# A minibinder against a Roadblock/LAMTOR2 domain protein

Our starting design was a 93-residue helical minibinder that laid its first two helices across the strands and neighbouring loops of its target, a Roadblock/LAMTOR2 domain-containing protein from Parapedobacter. Every structure here, and every gain, loss or tie, was computed rather than measured.

The target: MKNQDDMKAFLENINELVFVVCEANGGAFTAIEGNLGLIAMGDSEESLHTAIREQVNTFFKGKFSGIVRVRTFTDTVLSITPRP

The starting design: SDPVERRLLEALELILGGGGDPRQVIPVVFALIENRIDKNDVDLQEEYRRRKREVLRENAGRVRLTPEQKEKLRRIFRQSLRDVREARRRRRQ

Modelled complex:
Amino acid sequence: MKNQDDMKAFLENINELVFVVCEANGGAFTAIEGNLGLIAMGDSEESLHTAIREQVNTFFKGKFSGIVRVRTFTDTVLSITPRP
Amino acid sequence: SDPVERRLLEALELILGGGGDPRQVIPVVFALIENRIDKNDVDLQEEYRRRKREVLRENAGRVRLTPEQKEKLRRIFRQSLRDVREARRRRRQ
Repeated sequence: MKNQDDMKAFLENINELVFVVCEANGGAFTAIEGNLGLIAMGDSEESLHTAIREQVNTFFKGKFSGIVRVRTFTDTVLSITPRP
Repeated sequence: SDPVERRLLEALELILGGGGDPRQVIPVVFALIENRIDKNDVDLQEEYRRRKREVLRENAGRVRLTPEQKEKLRRIFRQSLRDVREARRRRRQ
């Protein structure tokens, strides 16, 4: 985002940001928005969401309006055993 | 040096330093790559989906990434930054 016209055009056309979350051992979280390079960190879900809001508001100088999607990746393992 | 790309490389190191569970780390890395590719650039999207499948297969059944696999993810990620930059440049012309 190199000038005021670019920021203004971005704000008028973008109403959703996507942060991808990676959880570290010990429960720390890092959330990354890949198009703007915003990084937020927290040691809980609540503190992570607060950090995300702070990063968005700092970058857009409080002018962002829209949604922030916070994506996590999980898996569930189902064991299937042969029937007798 | 693109400040967005610099921040993304910093983020990658945070992700790779966080214990290294392939089932979380690999999808996260590729989600970051894919989110930066134009949704209409089907060839580039498919290239990185193929690379994701390859890395997932190489790490099937592992509980952590090896240093060699972390370095592979670094190389893939750095290449993705170049590929996206080149794709964006072509669209502006």

On the binder's first helix, Ala11, Leu14 and Ile15 covered a hydrophobic patch formed by target Cys22, Ile32, Ile39 and Met41, while binder Arg7 hydrogen-bonded to the backbone of target Leu36 and Gly37. On the second helix, Pro27, Val28, Ala31 and Leu32 lay over the surface around target Val20 and Phe73. Polar contacts flanked them: binder Arg23 paired with target Asp75, and binder Gln24 and Arg36 bonded to the target backbone at Glu23 and Gly34, respectively. Each step made substitutions in the running best binder and was compared with it.

Step 1. Under V4A+A11H, the predicted interface became far weaker. Binder Val4 had rested on target Leu36, and Ala11 on target Ile32 and Ile39. The variant could not be placed reliably. Histidine may have been too bulky for the space alanine filled, although trimming the valine could also have mattered.

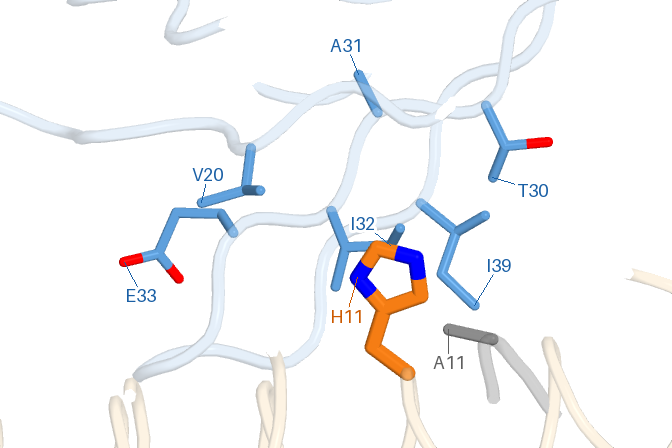
A11H laid onto the earlier pose near target Ile32 and Ile39, with the old side chain gray, the new one orange and target residues blue. Dashes in these pictures mark polar contacts in a single prediction; the text counts only contacts that most of the models share.

Step 2. Binding was computed for E10P+L14F, and the pair hurt it. On the first helix, Glu10 had only grazed target Ile39, while Leu14 lay against target Met41. No dependable pose emerged. Proline lacks the backbone hydrogen that a helix needs, so it could have done damage even from the margin of the interface.

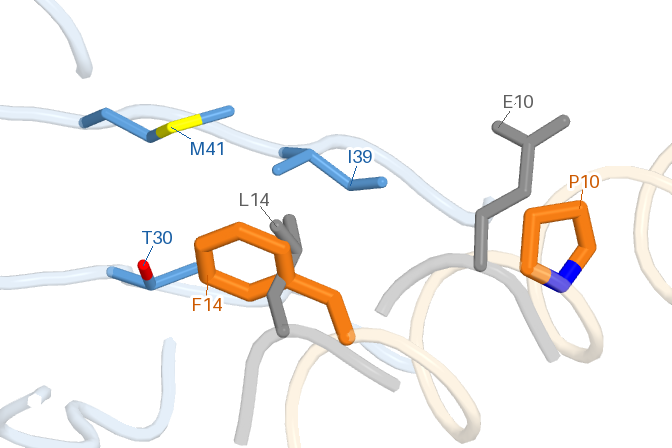
L14F and E10P beside target Thr30, Ile39 and Met41.

Step 3. Predicted affinity following R7S+I15M+V25F turned out far lower. Binder Arg7 had held the target backbone, Ile15 had covered target Cys22 and Ile32, and Val25 had brushed target Cys22. Serine was probably too short to replace arginine's hydrogen bonds, but with three changes and an uncertain pose, the cause stayed open.

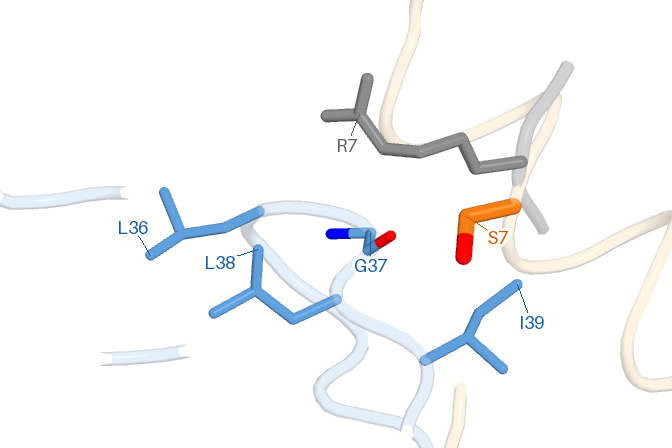
R7S overlaid on the earlier pose, with target Leu36, Gly37 and Ile39.

Step 4. Following E10D+G18L+R88E, modelled affinity decreased relative to the running best. All three binder positions had been peripheral: Glu10 near target Ile39, Gly18 near target Glu23 to Asn25, and Arg88 near target Asn35. Such faint contacts did not explain the loss, and the variant gave no trustworthy pose to inspect.

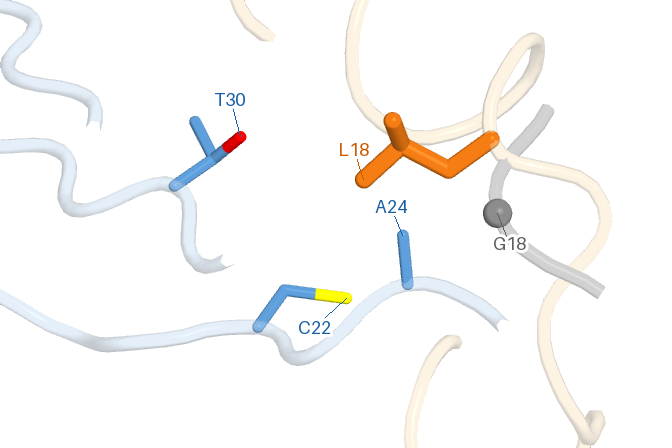
G18L with target Cys22, Ala24 and Thr30.

Step 5. Under G20A+R88M, predicted affinity moved sharply upward, and this became the running best. Ala20, in a binder loop, now brushed target Asn25, while Met88 on the fourth helix gave up arginine's slight touch on target Asn35. Binder Ile15 shifted from target Ile32 to Thr30, and binder Gln24 and Val28 lost some packing. These contacts hardly accounted for so large a gain; perhaps alanine stiffened the loop, or methionine suited the binder's own fold.

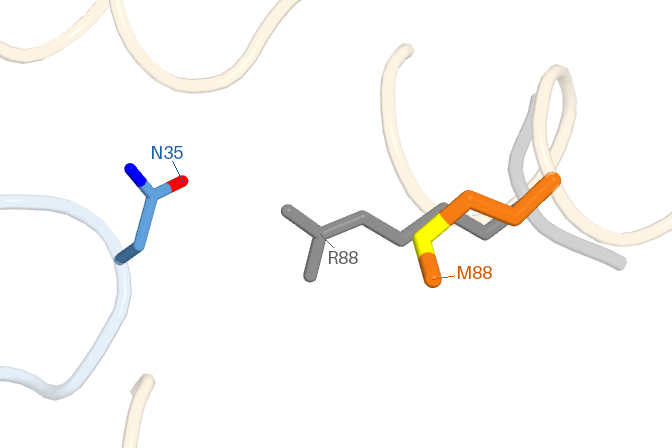
R88M with target Asn35.

Step 6. Under A11P+Q24L+R36M, the modelled interface became much weaker, with no clear placement on the target. Leucine and methionine could not supply the side-chain hydrogen bonds that binder Gln24 had made to the backbone of target Glu23 and Phe73, or Arg36 to that of target Gly34. Proline may also have distorted the first helix over target Ile32 and Ile39.

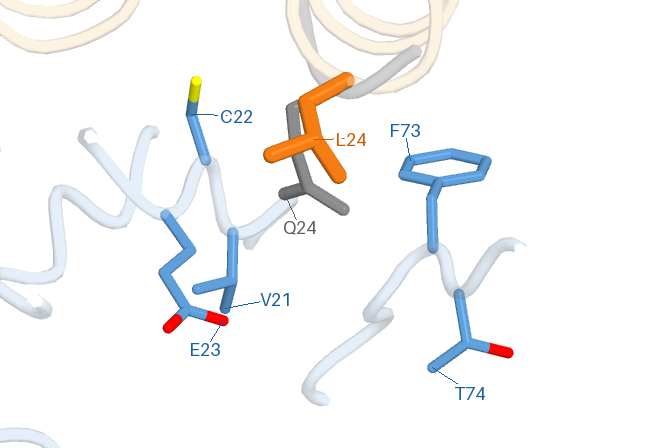
Q24L superimposed on the earlier pose, near target Cys22, Glu23 and Phe73.

Step 7. When A11Q+V28H+A31S was evaluated, it hurt predicted binding badly. Binder Ala11 had met the target's isoleucines, Val28 its Cys22 and Phe73, and Ala31 its Phe73. All three became larger and more polar, and no convincing pose remained. Crowding and the burial of unpartnered polar groups were both plausible costs.

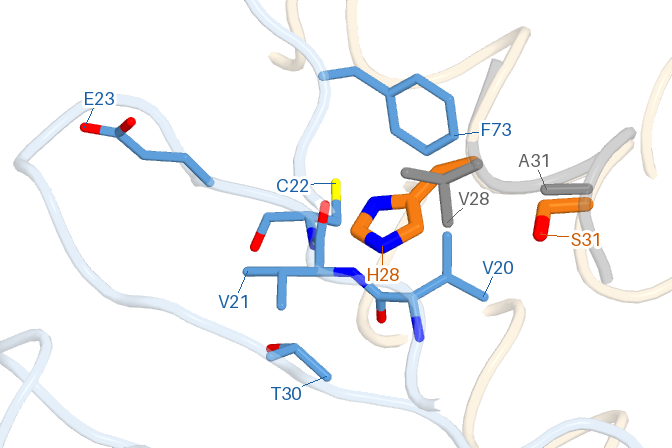
V28H and A31S laid onto the earlier pose, with target Val20, Cys22 and Phe73.

Step 8. Computed affinity following R23K+Q24M turned out much lower, and the binder's placement was uncertain. Lysine kept the positive charge of Arg23 beside target Asp75, whereas methionine removed the amide through which Gln24 had bonded to the target backbone. Chemistry made Q24M the likelier cause, though this step did not separate them.

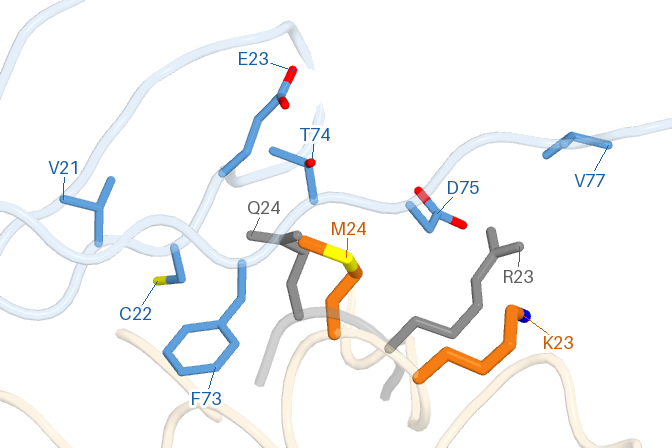
Q24M and R23K near target Glu23, Phe73 and Asp75.

Step 9. Following L14I+N35Q, predicted affinity increased over the running best, and both substitutions were carried forward. Binder Leu14 had been leaning on target Ile39, whereas Ile14 met target Thr30 and Met41. On the second helix, Asn35 had scarcely reached the target. Glutamine, one methylene longer, hydrogen-bonded to target Glu33 and to the backbone of target Val18 and Gly34. Either the new packing or the added reach could have been responsible.

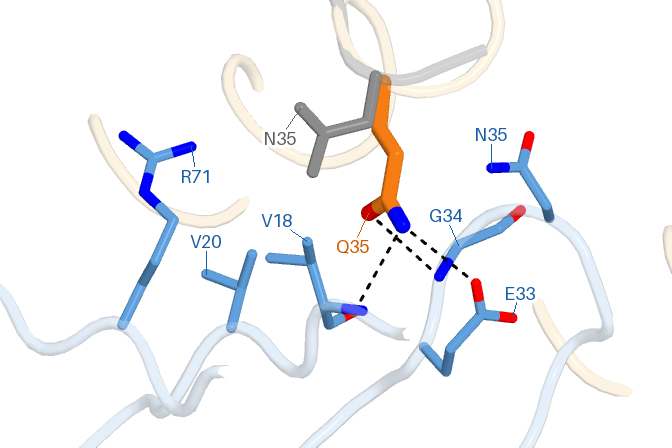
N35Q among target Val18, Glu33 and Gly34.

Step 10. Under A11K+Q24F, expected affinity moved steeply downward, and no reliable pose was found. Lysine brought a long, charged side chain to where Ala11 had faced target Ile32 and Ile39. Phenylalanine could not reproduce the bonds from Gln24 to the target backbone. Either change might have been enough.

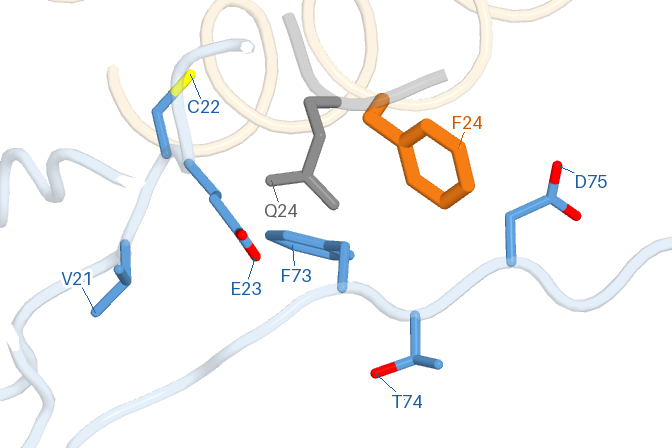
Q24F overlaid on the earlier pose, beside target Cys22, Glu23 and Phe73.

Step 11. Under P27S+Q35K, the computed interface became weaker. Binder Ser27 still touched target Phe73, as proline had. Lys35 lay against target Val18 and Asn35 but made none of glutamine's hydrogen bonds, suggesting that length alone was insufficient there. Elsewhere, binder Gln24 lost its bond to target Phe73, and binder Asp21 approached the like charge of target Asp75.

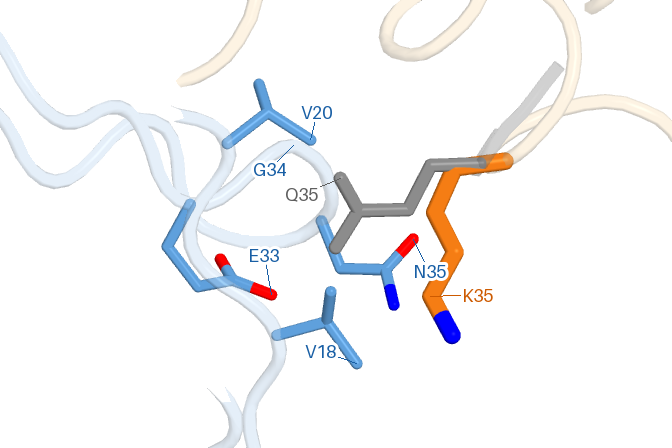
Q35K with target Val18, Glu33, Gly34 and Asn35.

Step 12. Binding was modelled for L8Q+A11Y, which hurt it greatly. Binder Leu8 had lain over target Gly34 and Gly37, where the absence of side chains lets a helix come close. The variant had no credible pose. Glutamine made that contact polar, and tyrosine in place of Ala11 probably wedged the helix away from target Ile32 and Ile39.

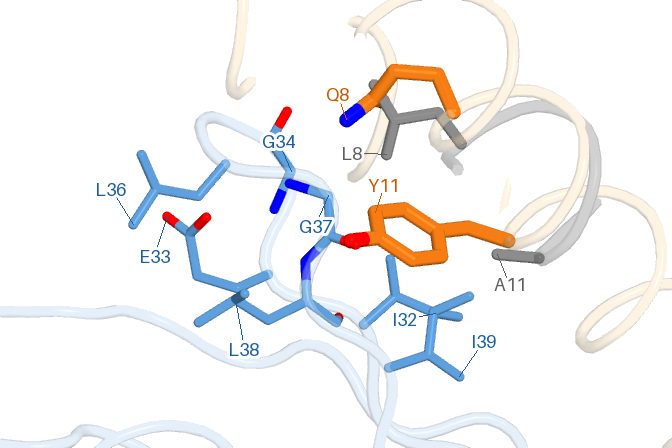
A11Y and L8Q laid onto the earlier pose, with target Ile32, Gly34, Gly37 and Ile39.

Step 13. Predicted affinity following R23L+V25P turned out far lower, leaving the pose unresolved. Leucine could not keep the salt bridge from binder Arg23 to target Asp75. Val25 had only skimmed target Cys22, so any harm from proline more likely came through the shape of the second helix.

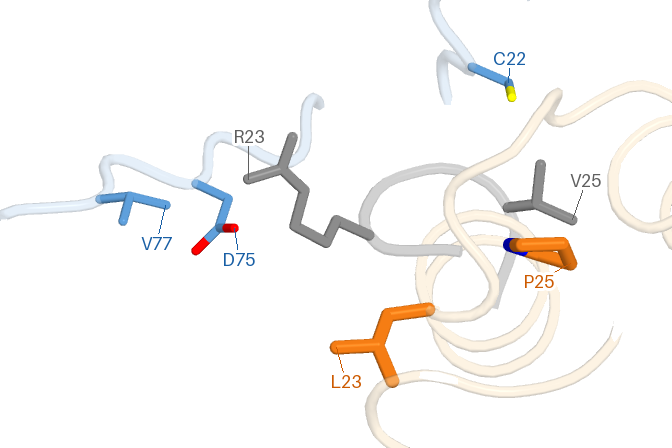
R23L and V25P superimposed on the earlier pose, near target Cys22, Asp75 and Val77.

Step 14. Following I14R+P27D, modelled affinity was roughly maintained, and the running best stayed as it was. Binder Arg14 kept contact with target Met41, presumably through its aliphatic stem, but not with Thr30. Asp27 still met target Phe73, while binder Arg23 lost its salt bridge. Both substituted positions seemed able to accommodate charge, at least together.

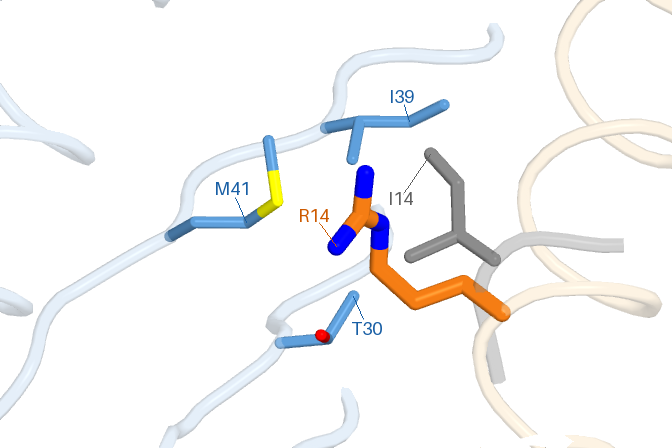
I14R beside target Thr30, Ile39 and Met41.

Step 15. Under A11G+P27L+A31D, computed affinity moved upward, and all three joined the running best. Binder Asp31 kept alanine's contacts with target Val20 and Phe73 and added a salt bridge to target Arg71. Leu27 took over proline's place on target Phe73, while Gly11 only grazed target Ile32 and Ile39. Binder Gly18 gained a backbone bond to target Asn25, though binder Gln24 and Gln35 lost theirs to target Phe73 and Val18. The salt bridge was an attractive explanation, but it was never tested alone.

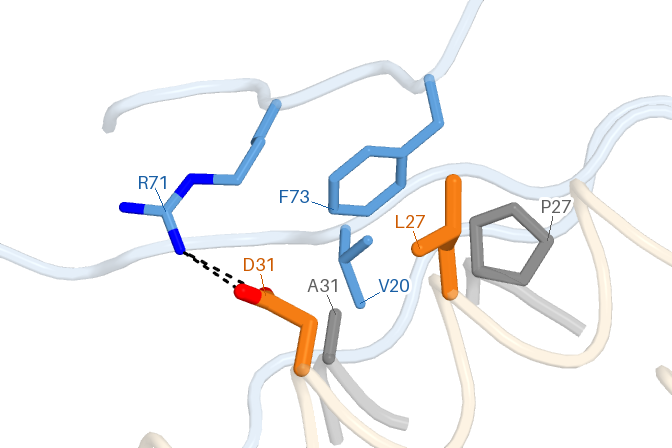
A31D and P27L with target Val20, Arg71 and Phe73.

Step 16. Under V4M+D31M+R92K, the predicted interface became weaker. Binder Met4 rested on target Leu36 as valine had. Met31 retained only target Val20, losing Phe73 and the bridge to Arg71, and Lys92 on the fourth helix dropped arginine's bridge to target Asp6. Binder Arg36 also lost its bond to target Gly34. The missing polar contacts probably shared the blame.

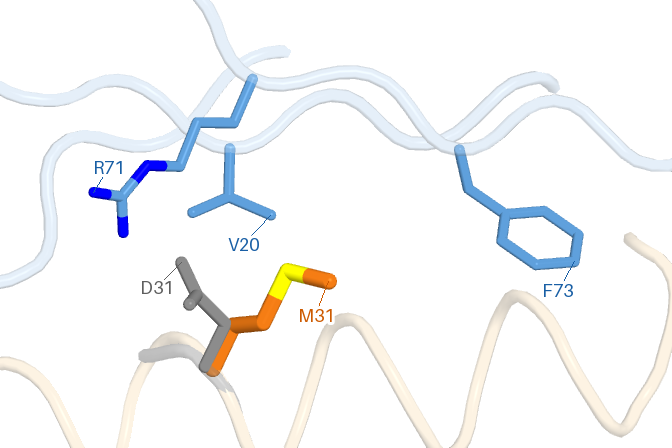
D31M with target Val20, Arg71 and Phe73.

Step 17. When R7H+G11W was evaluated, it hurt computed binding severely. Binder His7 kept the backbone bond to target Gly37 but not to Leu36. Trp11 pressed on target Ile32, and the binder shifted, losing first-helix contacts at Leu8, Ile14 and Gly18. That fitted the idea of a large ring displacing a closely seated helix.

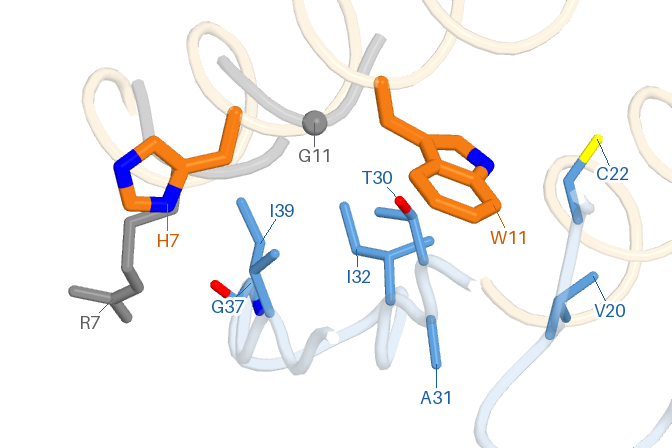
R7H and G11W near target Ile32, Gly37 and Ile39.

Step 18. Predicted affinity following R23K+L32V turned out essentially unchanged, and neither substitution was kept. Binder Lys23 preserved the salt bridge to target Asp75, while the shorter Val32 held target Ile32 but let go of Val20. Binder Arg92 lost its bridge to target Asp6 without evident cost. The tolerance of lysine here strengthened the suspicion that Q24M had driven the loss in step 8.

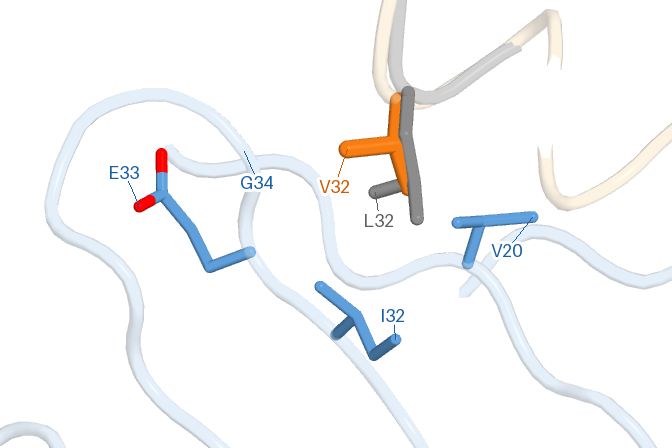
L32V beside target Val20 and Ile32.

Step 19. Following R7M+L12H, modelled affinity decreased greatly relative to the running best, and the binder adopted a different pose. Met7 had no lasting contact where arginine had held target Leu36 and Gly37. Binder Leu12 had just reached target Ile32, but His12 lay on target Val20 and Phe73, previously the second helix's territory. Losing the arginine anchor may have allowed the rearrangement.

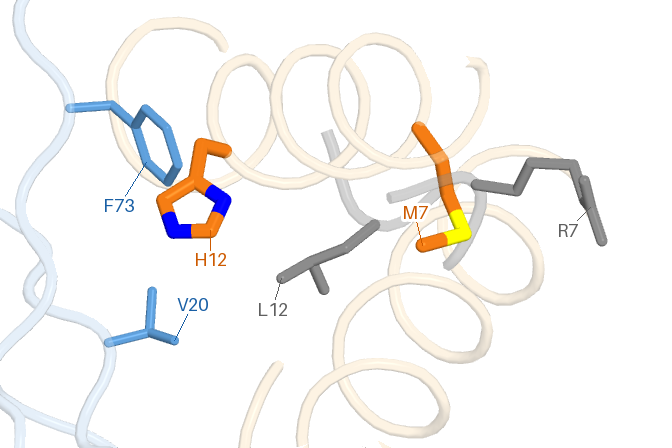
L12H and R7M with target Val20 and Phe73, the old binder laid onto the new pose.

The best design overall came from step 15. It carried A11G+L14I+G20A+P27L+A31D+N35Q+R88M, had a confidently modelled interface, and was predicted to bind far better than the start.

The final design: SDPVERRLLEGLEIILGGGADPRQVILVVFDLIEQRIDKNDVDLQEEYRRRKREVLRENAGRVRLTPEQKEKLRRIFRQSLRDVREAMRRRRQ

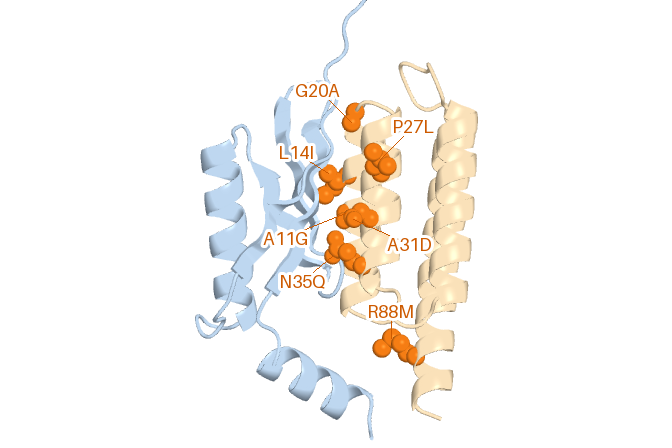
The whole final complex, with the target pale blue, the binder pale orange and side chains that differ from the start as orange spheres.

So what did this target want? On the binder's first helix, the predictions favored arginine at position 7 to bond to the target backbone, nonpolar packing from Leu8, Ile14 and Ile15, and glycine or alanine at 11, opposite target Ile32 and Ile39. On the second, they favored Val28 and Leu32 over target Val20, Cys22, Ile32 and Phe73, bordered by Gln24, Gln35 and Arg36 as hydrogen-bond partners for the target backbone. The favored design also matched charges, with aspartate at 31 facing target Arg71 and arginine at 23 facing target Asp75, where lysine could serve too. Binder positions 14 and 27 were comparatively forgiving.

The predictions argued against anything larger than alanine at binder position 11, nonpolar replacements for Gln24, giving up Arg7, and new prolines in the two contact helices. Because substitutions always came in groups, each of these preferences remained an inference, best supported where it recurred, at positions 7, 11 and 24.